User: The target is a glutaredoxin domain-containing protein from Pentapetalae.

Target sequence: MQVVKESSSMRMVGESRMESIYERVRLLVSGNAVVVFTMSGCCMCHVVKQLLFGLGVGPTIVELDRDVAGKEIHALLFQLAGDGQQQPVPAVFVGGKFLGGIETVMACHINGTLVPLLKQAGALWL

Starting nanobody, numbered sequentially along its chain: EVQLVESGGGLVQAGGSLRLSCVASGITYDIKFPAWYRQPPGNERDWVATIAYGLTFYADSVKGRFTVSRDNAKNTLYLQMNSLEPEDTATYYCWDDKNRIWGQGTLVTVSS

Backbone model:
């Protein structure tokens, strides 16, 4: 009986923590026009940051290896990125919506859809 | 199996130039994001430069002095380093993002 109660309590705490992490990410990405989740030392993360800076965008950067909830956010981002990607970073959100990783961002840049998305999110204009 | 071999390091005086090469053995130099990193003595490995989709990207500390390029016919990545400073002293590594492997490194020492 006590073991079942403790197991249930631990499950509820675990669910509450993941709900808290999800809510934190949701609030962050909805409250900022562009959010990029990164790891320090990641070359593809540097590419995304420099691309956005070159377009005149100042993204909100979260370095997961330096964030207290970084491991949990990493796990959430890994689910969003899908099974075919070994690294979930960089993970780019525009206007509160997950845009993608380095391949998606570069594809949008090359095909001309990235700048319109940034404008729609309010990242580029007054 | 893919192996990366850096070469071209050495001792150079400040203001000098070096050209580093990274030769890939195997068929894998169709990588999307080849990169150079460096590790100064006693410090962490730092990003230096990347080629992505035909574009070049550089750390602020080397911008304007270093040039990254590639020759796909030779399976070779290059780093041209000009106006070298003592702070550029490090072991330089190339990175294969597809196979997620490092080269063995080549030491660059810049004396004042």
């Amino acid at each position: 009986m006590q073991v079942v109660k403790e197991s249930s309590s631990m499950r509820m705490v675990g669910e509450s923590r993941m709900e808290s992490i999800y809510e934190r990410v949701r609030l962050l990405v909805s409250g900022n026009a562009v959010v990029v989740f990164t790891m320090s030392g990641c070359c593809m993360c540097h590419v995304v940051k420099q691309l956005l800076f070159g377009l005149g965008v100042g993204p909100t950067i979260v370095e997961l290896d330096r964030d207290v909830a970084g491991k949990e956010i990493h796990a959430l981002l890994f689910q969003l990125a899908g099974d075919g990607q070994q690294q979930p970073v960089p993970a780019v959100f525009v206007g509160g919506k997950f845009l993608g990783g380095i391949e998606t961002v570069m594809a949008c840049h090359i095909n001309g859809t990235l700048v319109p998305l940034l404008k729609q999110a309010g990242a580029l204009w007054l | 199996e893919v192996q990366l071999v850096e070469s071209g390091g050495g001792l150079v005086q400040a203001g000098g130039s070096l050209r580093l090469s990274c030769v890939a053995s195997g068929i894998t130099y169709d990588i999307k994001f080849p990169a150079w990193y460096r590790q100064p003595p006693g410090n962490e490995r730092d990003w230096v430069a990347t080629i992505a989709y035909g574009l070049t990207f550089y750390a602020d500390s080397v911008k304007g002095r270093f040039t990254v390029s590639r020759d796909n016919a030779k399976n070779t990545l290059y780093l041209q380093m000009n106006s070298l400073e003592p702070e550029d002293t490090a072991t330089y590594y190339c990175w294969d993002d597809k196979n997620r492997i490092w080269g063995q490194g080549t030491l660059v020492t810049v004396s004042s």

Expert: All structures and binding outcomes here come from computation, and none from measurement.

User: What does Ala35Met + Tyr53Val do to the nanobody?

Expert: Computed binding goes down sharply. In the starting design, Ala35 in CDR1 sits against the target's Cys43, and Tyr53 in CDR2 against its Met106. The mutant has no reliably predicted pose. Methionine may crowd Cys43, or valine may fall short of Met106, but the two effects cannot be separated.

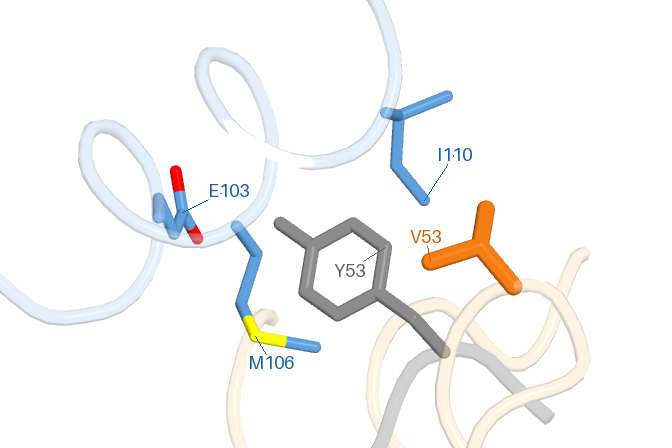
Tyr53Val beside the target's Glu103, Met106 and Ile110, with the old side chain gray, the new one orange and target residues blue. Dashes in these pictures mark polar contacts in a single prediction; some don't hold up in repeat predictions, and the text doesn't count them.

User: What about Phe33Tyr + Thr50Asp?

Expert: The pair is computed to be strongly unfavorable. Phe33 in CDR1 lies on the target's Met44 and Ile102, and Thr50 in CDR2 meets its Val47. The mutant's placement is uncertain. Adding a hydroxyl and a charge beside these nonpolar residues could be costly, though neither mutation is isolated.

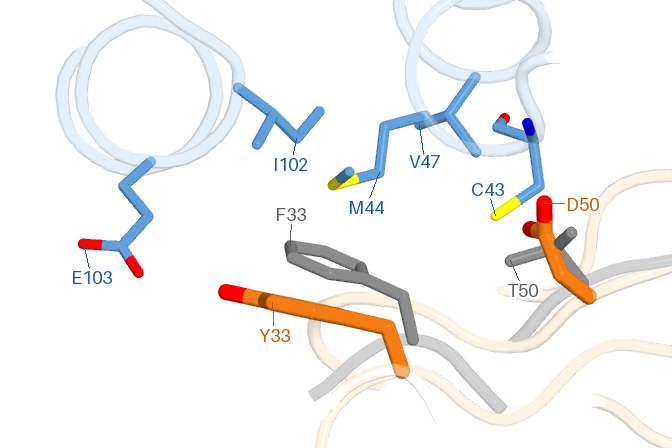
Phe33Tyr + Thr50Asp, overlaid on the earlier design's pose, with target Cys43, Met44, Val47, Ile102 and Glu103.

User: And Phe33Leu + Asp97Gly?

Expert: Computed binding drops steeply. Phe33 and CDR3's Asp97 both touch the target's Met44, and no dependable pose emerges without them. Shrinking both may leave Met44 poorly covered, and glycine may also loosen the loop.

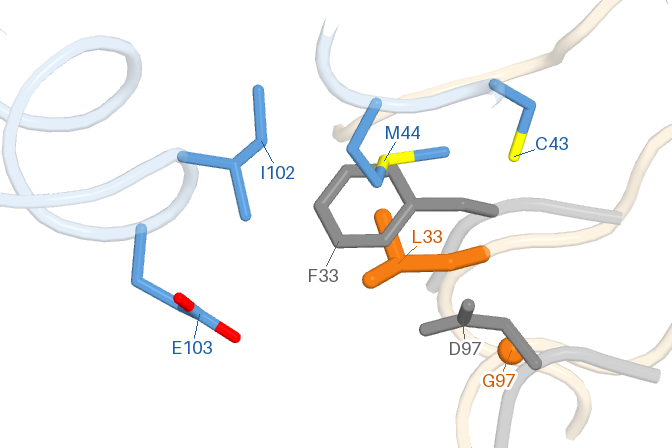
Phe33Leu + Asp97Gly with target Cys43, Met44, Ile102 and Glu103.

User: How does Phe57Met fare?

Expert: It is computed to be unfavorable. The CDR2 ring rests on the target's Val47, while the methionine mutant cannot be placed with confidence. Methionine is also hydrophobic, so its slender, flexible shape may be the drawback.

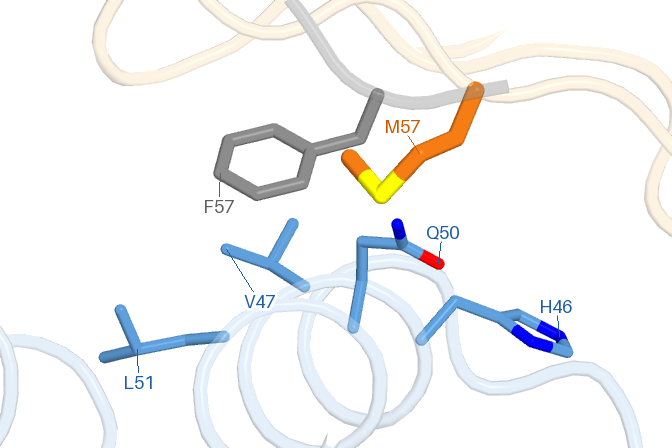
Phe57Met with target His46, Val47, Gln50 and Leu51.

User: What happens with Thr50Ile?

Expert: Computed binding goes down, so the starting design remains the running best. Thr50 touches the target's Val47, which might seem a natural partner for isoleucine, yet the pose becomes uncertain. The site may lack room, or the hydroxyl may matter.

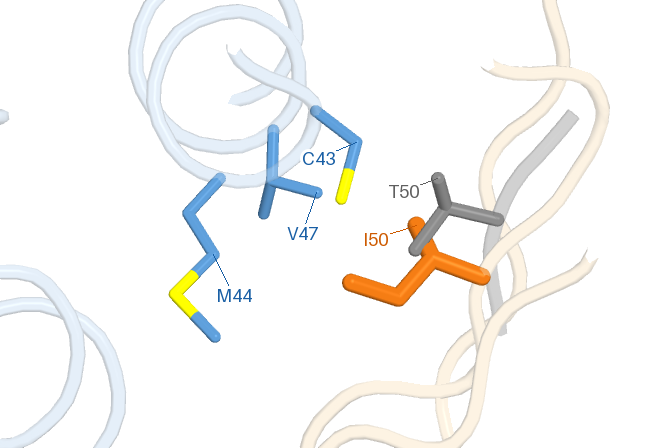
Thr50Ile with target Cys43, Met44 and Val47.

User: What does Lys32Arg change?

Expert: Computed binding stays about level, and the mutation is not kept. Lys32 in CDR1 forms a salt bridge with the target's Glu103, and arginine does likewise. Either positive side chain appears to serve.

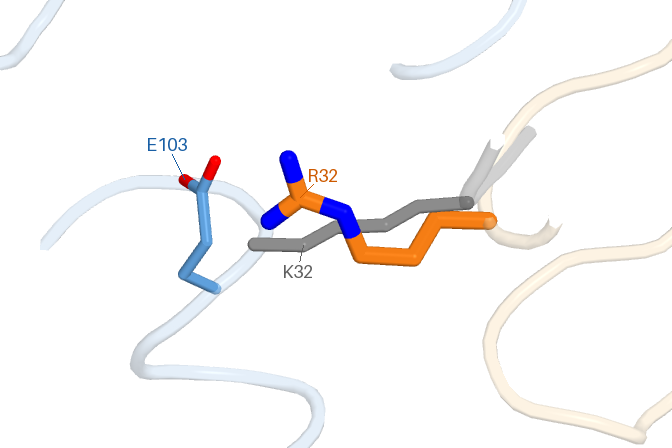
Lys32Arg with target Glu103.

User: And Tyr53Ile?

Expert: It is computed to be roughly neutral. Isoleucine keeps tyrosine's contact with the target's Met106 and also reaches Ile110, while the binder's Phe33 now touches Glu103. This nonpolar patch seems not to require an aromatic ring, but the running best keeps Tyr53.

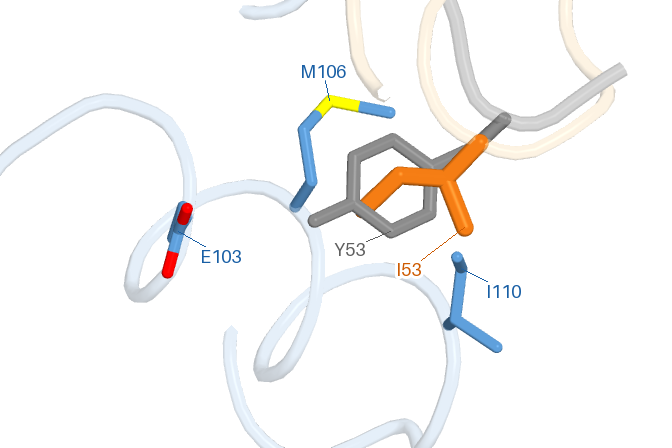
Tyr53Ile with target Glu103, Met106 and Ile110.

User: What comes of Tyr58Leu?

Expert: Computed binding hardly moves, so Tyr58 stays. This CDR2 residue hydrogen-bonds to the target's Gln50 through the backbone, and leucine preserves that bond, which probably explains the tolerance. The binder's Thr50 also picks up a contact with Met44, to no evident benefit.

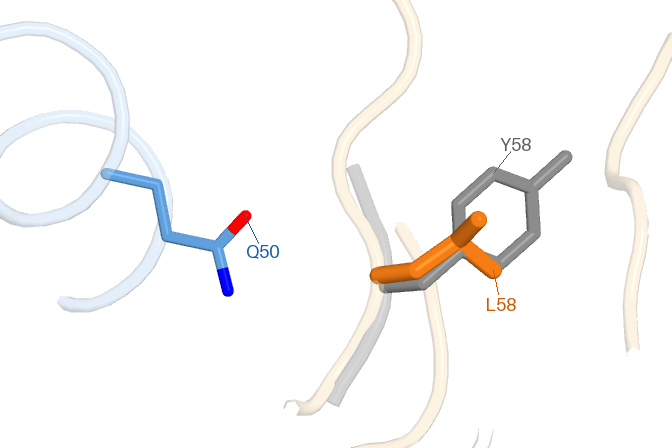
Tyr58Leu with target Gln50.

User: How about Phe57Leu?

Expert: Computed binding is essentially unchanged, and Phe57 is retained. Leucine holds on to the target's Val47 and adds His46 and Gln50. Elsewhere, the binder's Lys98 replaces Lys32 in the salt bridge to Glu103, Tyr53 gains Ile102 and Asp97 gains Cys43, while Trp47 loses Gln50 and Thr50 loses Val47. These shifts may cancel out. Branched leucine seems a better substitute for the ring than methionine.

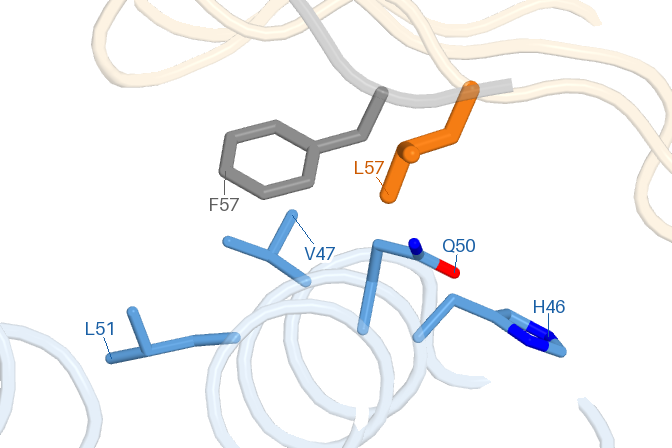
Phe57Leu with target His46, Val47, Gln50 and Leu51.

User: What does Tyr53Trp do?

Expert: It too is computed to be about neutral and is left behind. Where tyrosine touches the target's Met106, the larger ring spreads over Ile102, Glu103 and Ile110 as well. There appears to be space here, but filling it brings no predicted reward.

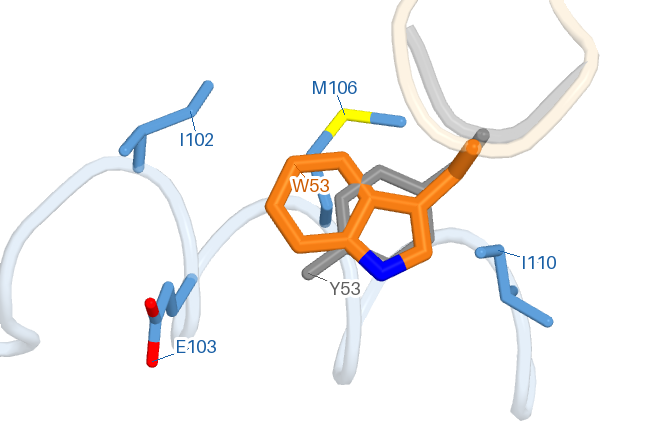
Tyr53Trp with target Ile102, Glu103, Met106 and Ile110.

User: And Phe57His + Ala59Ile?

Expert: Computed binding falls. Beforehand, Phe57 covers the target's Val47 and Ala59 in CDR2 only grazes Gln50; afterwards, no pose is trustworthy. Polar histidine may suit valine poorly, although the added bulk at position 59 could equally be responsible.

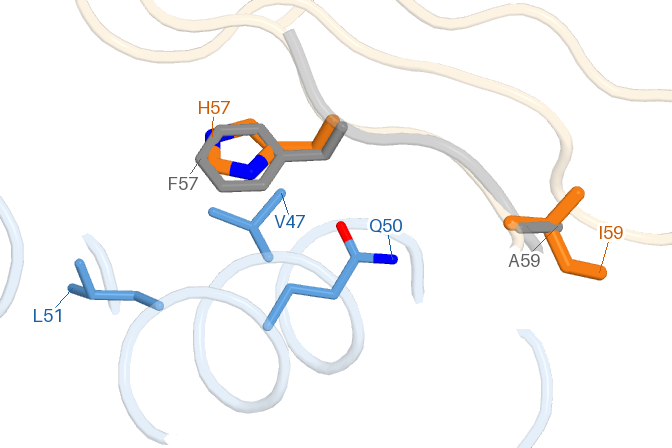
Phe57His + Ala59Ile with target Val47, Gln50 and Leu51.

User: What about Phe57Arg + Tyr58Thr?

Expert: This mutant is computed to be highly unfavorable, so the start is still the running best. With the pose in doubt, neither the ring's former contact with the target's Val47 nor the backbone bond to Gln50 can be confirmed. Arginine brings charge to a hydrophobic contact, and threonine branches close to the backbone. Either could interfere.

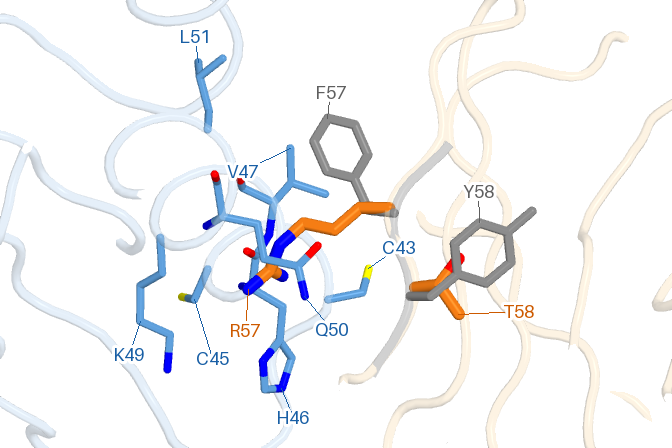
Phe57Arg + Tyr58Thr, overlaid on the earlier design's pose, with target Cys43, Cys45, His46, Val47, Lys49, Gln50 and Leu51.

User: How does Phe33Arg fare?

Expert: Computed binding goes up, making this mutant the running best. Arginine keeps phenylalanine's contact with the target's Met44, plausibly through its hydrocarbon stem, but gives up Ile102. The binder's Asp97 gains Cys43, while Lys32 loses its salt bridge to Glu103 and Thr50 loses Val47. These contacts do not readily explain the gain.

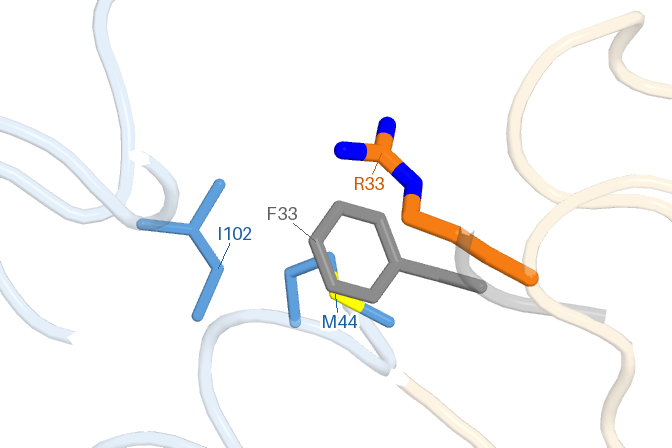
Phe33Arg with target Met44 and Ile102.

User: On that background, what does Ala35Leu + Tyr58Thr do?

Expert: Computed binding goes down a long way, and both mutations are dropped. Ala35 had met the target's Cys43 and Tyr58 had bonded to Gln50, but the mutant has no well-defined pose. A larger residue at 35 and threonine at 58 have each appeared in another strongly unfavorable pair, so both are suspect, though neither is tested alone.

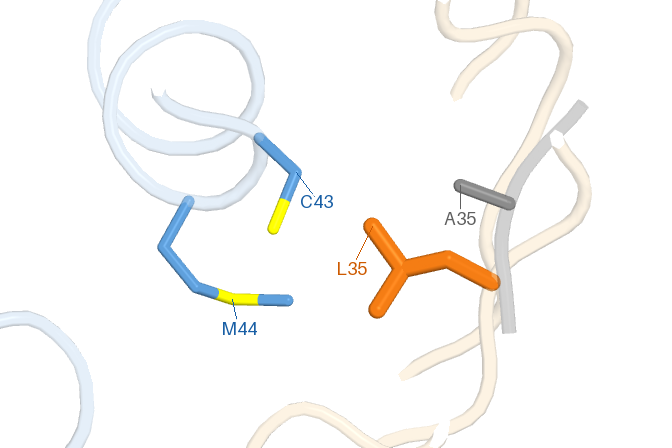
Ala35Leu with target Cys43 and Met44.

User: What happens with Lys98Tyr?

Expert: It is computed to be favorable and joins Phe33Arg in the running best. Neither lysine nor tyrosine at this CDR3 position touches the target consistently, but the binder's Arg100 now lies against the target's Gln87. The effect may be indirect, through the shape of the loop.

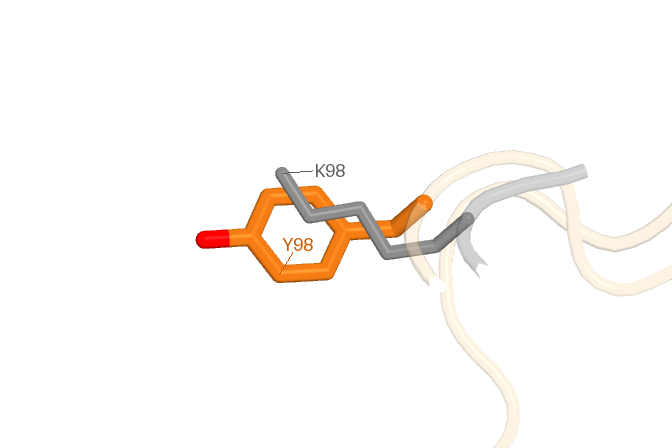
Close-up of Lys98Tyr, with no target residue near enough to draw.

User: And Pro34Ser + Ile51Tyr?

Expert: Computed binding rises, and both are carried forward. Pro34 in CDR1 and Ile51 in CDR2 have no lasting target contact, and their replacements merely brush Met44. However, the binder's Arg33 now reaches Ile102, and Thr50 meets Met44. The pair may reposition its neighbors, though neither mutation can be credited alone.

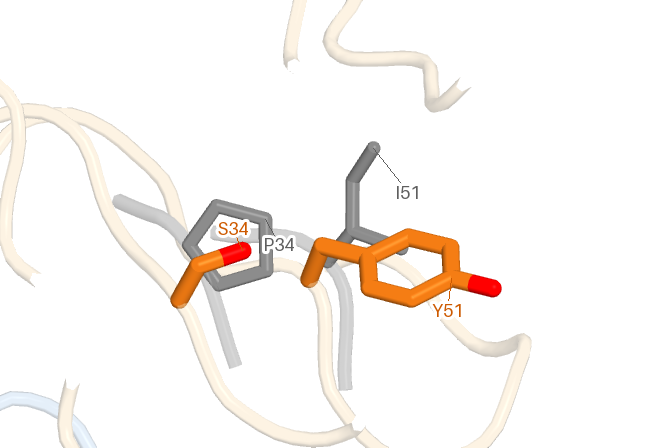
Close-up of Pro34Ser + Ile51Tyr, with no target residue near enough to draw.

User: Which design is best overall?

Expert: It carries Phe33Arg + Pro34Ser + Ile51Tyr + Lys98Tyr. Its computed binding is far above the start's, and its interface is confidently predicted.

Final sequence: EVQLVESGGGLVQAGGSLRLSCVASGITYDIKRSAWYRQPPGNERDWVATYAYGLTFYADSVKGRFTVSRDNAKNTLYLQMNSLEPEDTATYYCWDDYNRIWGQGTLVTVSS

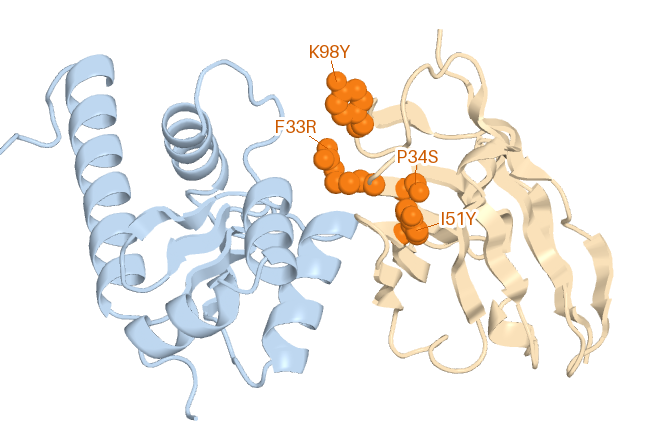
The whole final complex, with the target pale blue, the binder pale orange and side chains that differ from the start as orange spheres.

User: What does this target want from a binder?

Expert: The predictions favor close coverage of the helical surface running from the target's Cys43 to Gln50. At Cys43, the binder uses small Ala35 and the framework aromatics Tyr37 and Trp47. Tyr37 hydrogen-bonds to the backbone of Gly41 and Cys43, and Trp47 also meets His46 and Gln50, though neither aromatic is varied. The binder's Arg33, Thr50, Ala52 and Asp97 surround Met44, with arginine preferred over phenylalanine at 33. Over Val47 and Gln50, position 57 favors phenylalanine or leucine, while tyrosine or leucine at 58 maintains the backbone bond.

The target's Met106, met by the binder's Tyr53 and Leu55, is more forgiving: position 53 accepts tyrosine, isoleucine or tryptophan. The salt bridge to Glu103 appears dispensable. Gains can also come from positions with little direct contact, as with Tyr98 and the Ser34 and Tyr51 pair.

The predictions argue against isoleucine at 50 and methionine at 57. On weaker evidence from paired mutations, they also discourage bulk at 35, aspartate at 50, polar residues at 57, threonine at 58 and shrinking 33 and 97 together. Extra contacts alone do not ensure better computed binding.